Designing a minibinder against 1,4-dihydroxy-2-naphthoyl-CoA hydrolase

An exposed strand edge poses a mixed chemical problem: its backbone offers hydrogen bonds, while the side chains around it range from oily to charged. Here a 65-residue minibinder meets such a site on its target, the 1,4-dihydroxy-2-naphthoyl-CoA hydrolase of Acaryochloridaceae. Every structure and every effect on binding described here comes from computation, not experiment.

The target sequence is MYTRTVRLQDTDAAGVVYFTSALDICHEAFEDSLMGAGIDIRTFFSNPDTATPIIHADIDFLKPSFCGDQLTLQLSTHQLAEDEFEVRYNITAVNKGERLIAKATIRHVCINPINRQRQPLPKELVTWIQRWSLAMS

The starting binder is PSPGERARTRRLQRRVVDRALDFARNSPLGQRLKSFSAEAFDDGVVRIELEADDPDLIRELFKSR

The binder's second strand pairs with the backbone of target I55, A57, I59 and F61, and its first and third helices touch the surrounding surface. Each design is made from, and compared with, the current lead, which is initially the starting binder. Residues belong to the binder unless marked as the target's.

What is the expected outcome of F to G at position 23 with R to M at position 47? Probably much weaker binding, so neither is kept. In the first helix, glycine gives up the contact of F23 with target F19. On the second strand, methionine still touches target D60 but cannot form arginine's salt bridge. Either loss could matter.

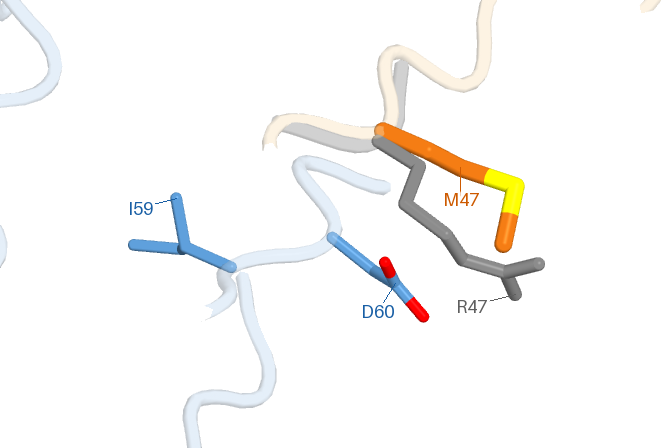
R to M at position 47 beside target I59 and D60, with the old side chain gray, the new one orange and target residues blue. In every panel, a dashed line is a polar contact in that particular model; the text counts only contacts that most of the models share.

Does R to E at position 19 with E to F at position 51 favour binding or disfavour it? The prediction disfavours it, and the lead stands. E19 brings a negative charge from the first helix close to target D12, which plausibly repels it. F51 rests against target H56 without glutamate's hydrogen bond, although E49 picks one up.

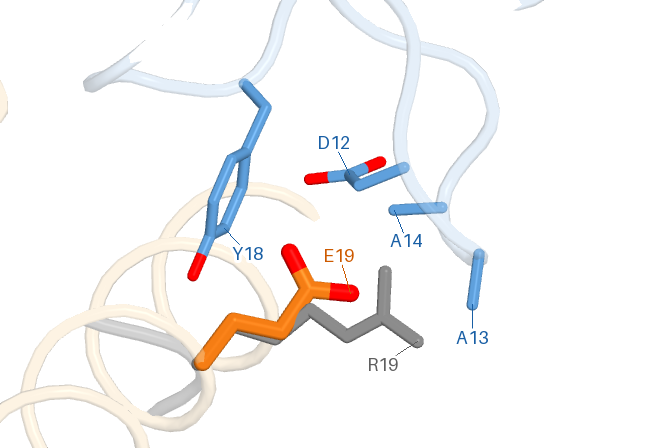
R to E at position 19, with target D12, A13, A14 and Y18.

Does V to R at position 46 with I to E at position 48 impair binding? No, predicted binding is about the same, and the lead stays. Both strand positions keep their backbone pairing. E48 loses contact with target F61, while R46 packs against that ring and hydrogen bonds to the backbone of target V17, perhaps compensating.

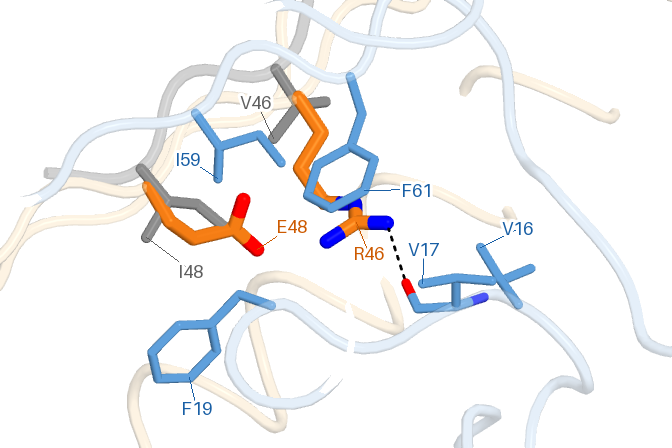
V to R at position 46 and I to E at position 48, with target V17, F19, I59 and F61.

Does L to W at position 12 enhance binding? Yes, modelled binding improves, and this design becomes the current lead. From the first helix, leucine touches target V16, P64 and F66. Tryptophan gives up the last of these but adds target F61, L62 and K63. Its broad ring probably covers the end of the target strand and the following loop more fully.

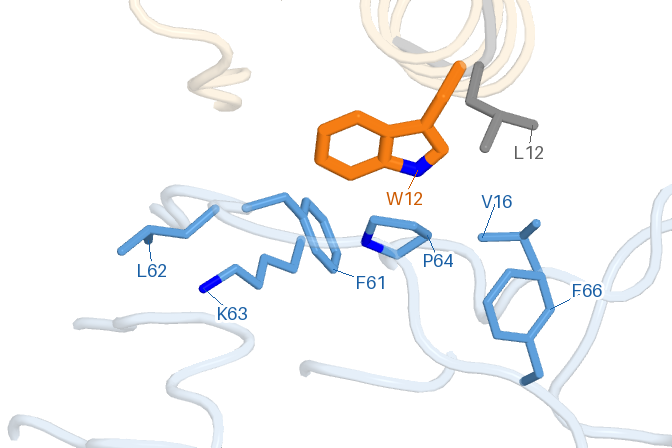
L to W at position 12, with target V16, F61, L62, K63, P64 and F66.

Were the binder to carry L to A at position 57, how would it fare? It is predicted to be on par with the current lead, which stays. Neither side chain makes a lasting target contact from this third-helix position, so trimming it presumably costs the interface little.

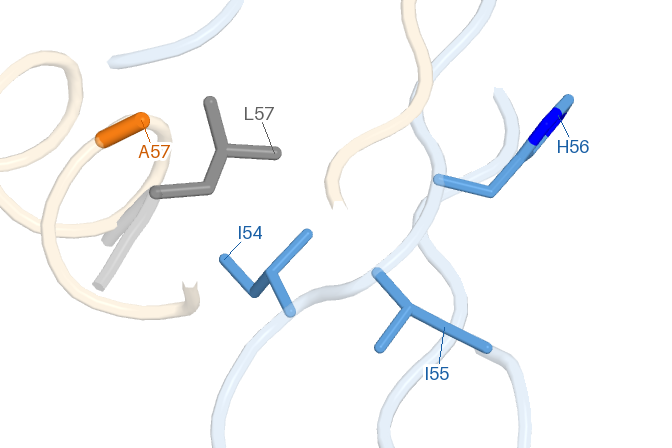
L to A at position 57, with target I54, I55 and H56.

What is expected of W to L at position 12 with F to M at position 62? Probably unchanged binding, and neither is adopted. Leucine loses tryptophan's reach across target F61 to P64. In the third helix, M62 retains contacts with target D24, H27 and I54 and adds target L23 and I106, while R59 gains a salt bridge to target D24. These gains may offset the loss of tryptophan.

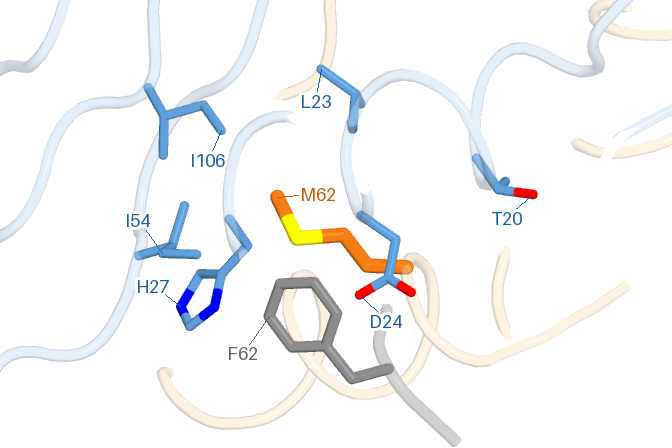
F to M at position 62, with target L23, D24, H27, I54 and I106.

Does L to I at position 57 favour binding or disfavour it? Neither, the prediction suggests, so leucine remains. Like leucine and alanine, isoleucine finds no consistent partner on the target here.

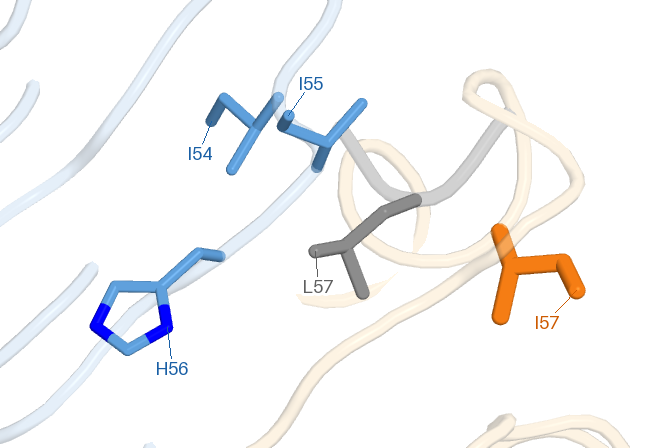
L to I at position 57, with target I54, I55 and H56.

Does I to K at position 48 impair binding? Yes, predicted binding falls sharply, and isoleucine stays. I48 lies against target F19 and F61 while its backbone pairs with target I59. The lysine design cannot be placed reliably, so its contacts are unknown. Burying a positive charge here may be costly, although the earlier design with E48 and R46 shows that charge is sometimes tolerated.

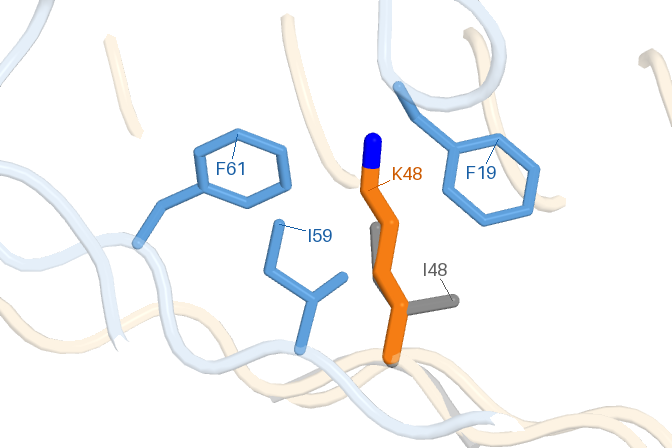
I to K at position 48, with target F19, I59 and F61.

Does W to L at position 12 with R to W at position 47 enhance binding? No, computed binding is greatly reduced, and both are dropped. Leucine again surrenders target F61, L62 and K63. W47 lies against target D58 and D60 but offers these acids no opposite charge. Leucine alone already ranks below tryptophan at position 12, and the missing salt bridge may add to the cost.

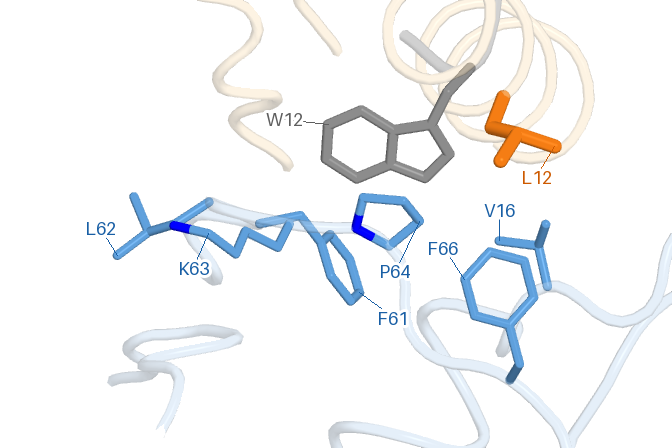
W to L at position 12, with target V16, F61, L62, K63, P64 and F66.

How would the binder fare with I to F at position 48 and E to D at position 51? It is expected to match the current lead, which stays. F48 keeps target F19 and F61 and adds packing against target I59, though F23 loses touch with target F19. D51 preserves the hydrogen bond to target H56. Both mutations conserve the local chemistry, which may explain the tie.

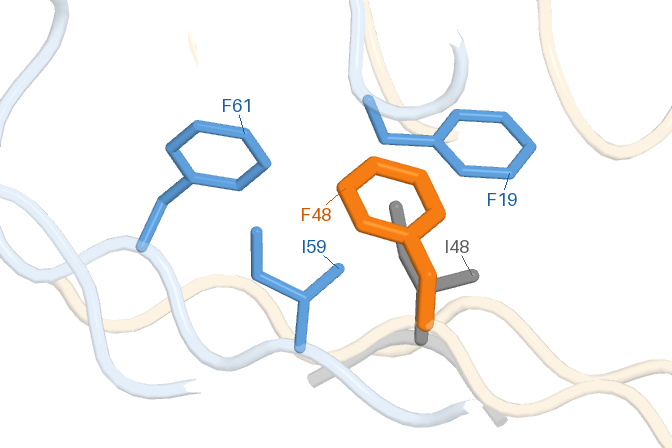
I to F at position 48, with target F19, I59 and F61.

What is the expected outcome of R to H at position 15 with L to M at position 50? Probably improved binding, and both join W12 in the current lead. In the first helix, H15 keeps arginine's contact with target A14 and adds a hydrogen bond to target D12. On the strand, flexible M50 reaches target F19 as well as A57, whereas leucine in the previous lead touches only the latter. Either mutation, or both, could supply the gain.

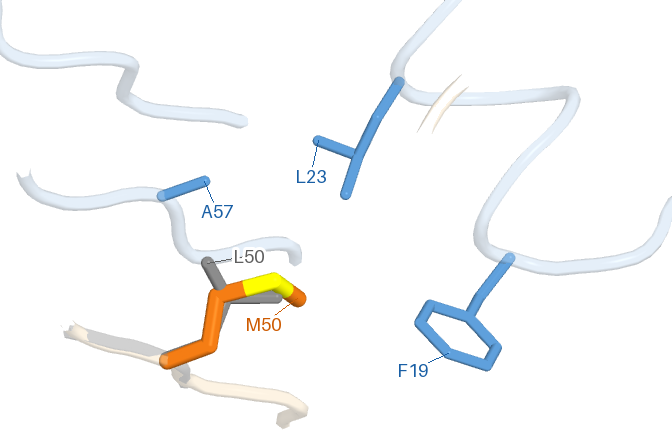
L to M at position 50, with target F19, L23 and A57.

Does F to P at position 36 favour binding or disfavour it? It disfavours modelled binding and is left behind. F36 reaches from the first strand to target F19, and proline loses that contact. Lacking a backbone amide hydrogen, proline may also disturb the binder's own sheet.

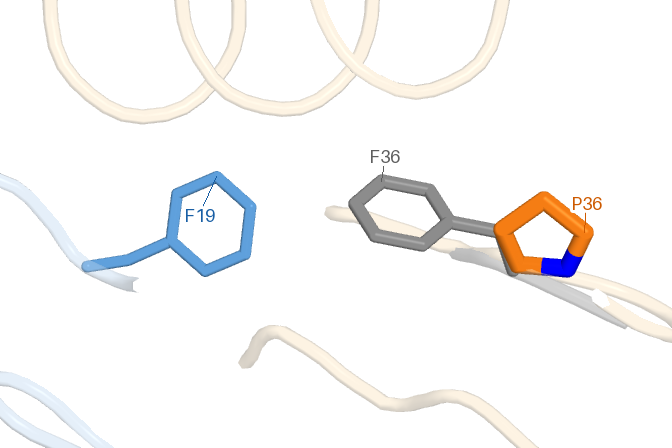
F to P at position 36, with target F19.

Does I to H at position 48 with P to V at position 55 impair binding? Yes, predicted binding weakens, so the lead holds. H48 keeps the backbone pairing and still meets target F19 and F61, but its polar ring may suit them less well. In the loop, V55 only grazes target P53, I54 and R116, whereas proline rests against target P53. The two effects cannot be separated.

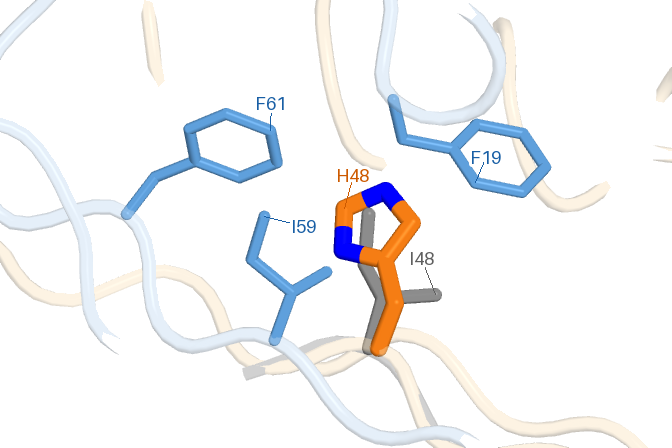
I to H at position 48, with target F19, I59 and F61.

Does I to T at position 48 with R to H at position 65 enhance binding? No, it is predicted to reduce binding greatly, and neither is kept. T48 retains its contacts and adds a hydrogen bond to the backbone of target I59, but offers less nonpolar surface. At the binder's end, H65 trades hydrogen bonds with target Q9 and S21 for one with target D24, plus nearby packing. Neighbouring R59, F62 and S64 also lose contacts. These exchanges do not clearly explain so large a drop.

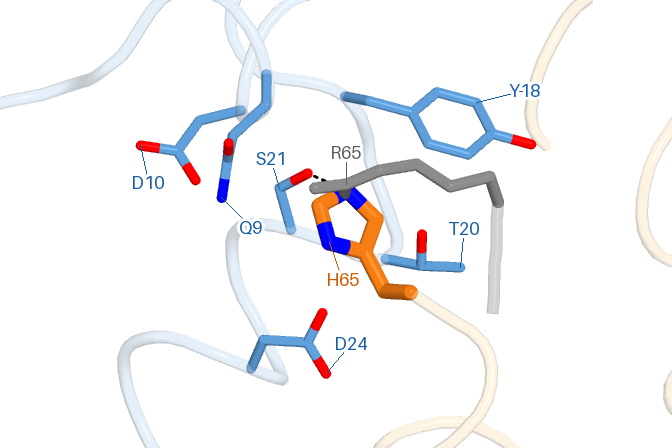
R to H at position 65, with the old binder laid onto the new pose, near target Q9, T20, S21 and D24.

Were the binder to carry E to I at position 51, how would it fare? Likely worse than the current lead, by prediction, so glutamate stays. E51 lies against target H56, whereas isoleucine only brushes target I55 and H56, and M50 and F62 lose their packing against target A57. A branched nonpolar side chain seems a poorer partner for this histidine than an acid.

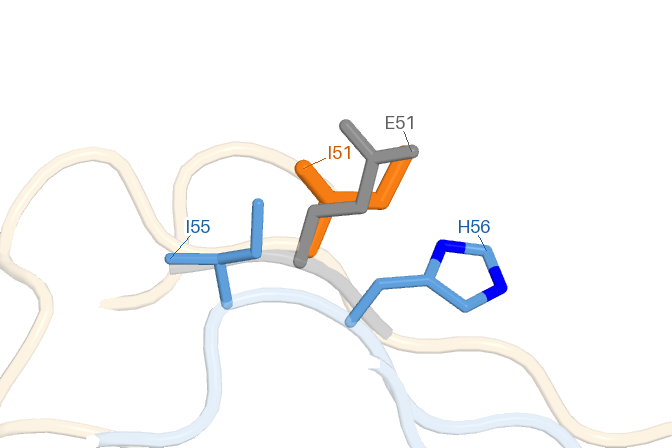
E to I at position 51, with target I55 and H56.

What is expected of P to L at position 55 with L to I at position 61? Probably improved binding, and both enter the current lead. L55 keeps target P53 and extends from the loop to target I111, while I61 in the third helix loosens the contact with target T20. The added nonpolar packing is a plausible cause, but neither mutation is tested alone.

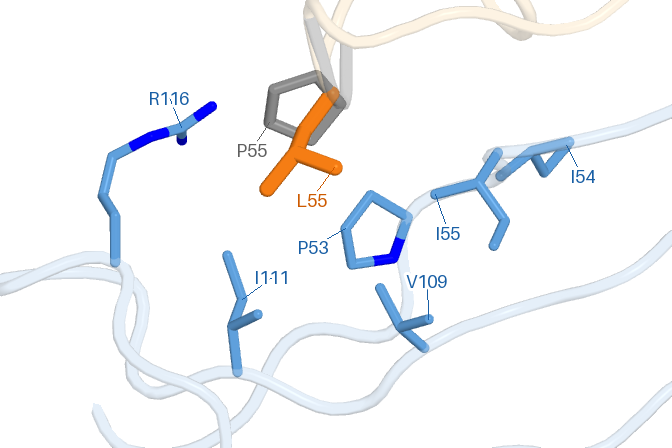
P to L at position 55, with target P53, I54, I111 and R116.

Does A to S at position 52 with F to M at position 62 favour binding or disfavour it? Neither, it seems from the prediction, and the lead is unchanged. Serine keeps alanine's backbone hydrogen bond to target I55. M62 retains all of phenylalanine's partners except target A57, suggesting that either side chain can fill this patch.

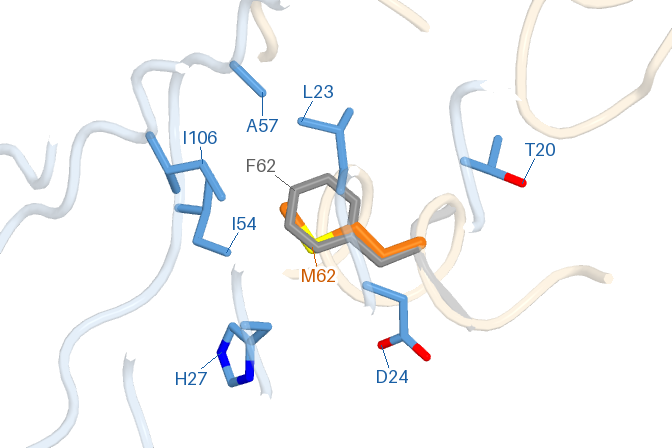
F to M at position 62, with target L23, D24, H27, I54, A57 and I106.

The best design overall carries L to W at position 12, R to H at position 15, L to M at position 50, P to L at position 55 and L to I at position 61. Its interface is modelled with confidence, and its predicted binding is far better than that of the starting binder.

Its sequence is PSPGERARTRRWQRHVVDRALDFARNSPLGQRLKSFSAEAFDDGVVRIEMEADDLDLIREIFKSR

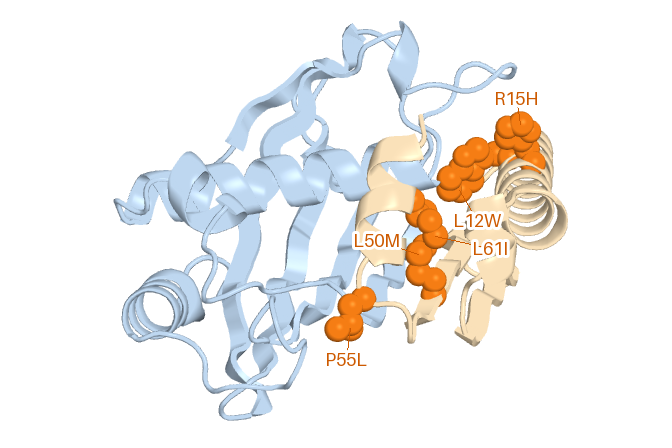
The final complex, with the target pale blue, the binder pale orange and side chains that differ from the start as orange spheres.

Against this target, the predictions favour a strand that pairs through the backbone at positions 46, 48, 50 and 52, with nonpolar F23, F36, I48 and M50 gathered around target F19. They favour tryptophan over leucine at position 12, arginine at 47 facing target D60, and an acid at 51 beside target H56. Hydrogen-bonding H15 with flexible M50, and nonpolar L55 with I61, are supported as pairs. Position 62 appears to accept phenylalanine or methionine, and position 57 is indifferent to the mutations tried.

The predictions argue against lysine at 48, proline at 36 and isoleucine at 51. With less certainty, because these mutations come in combinations, they also discourage histidine or threonine at 48, an acid at 19 facing target D12, and removal of either the ring at 23 or the positive charge at 47.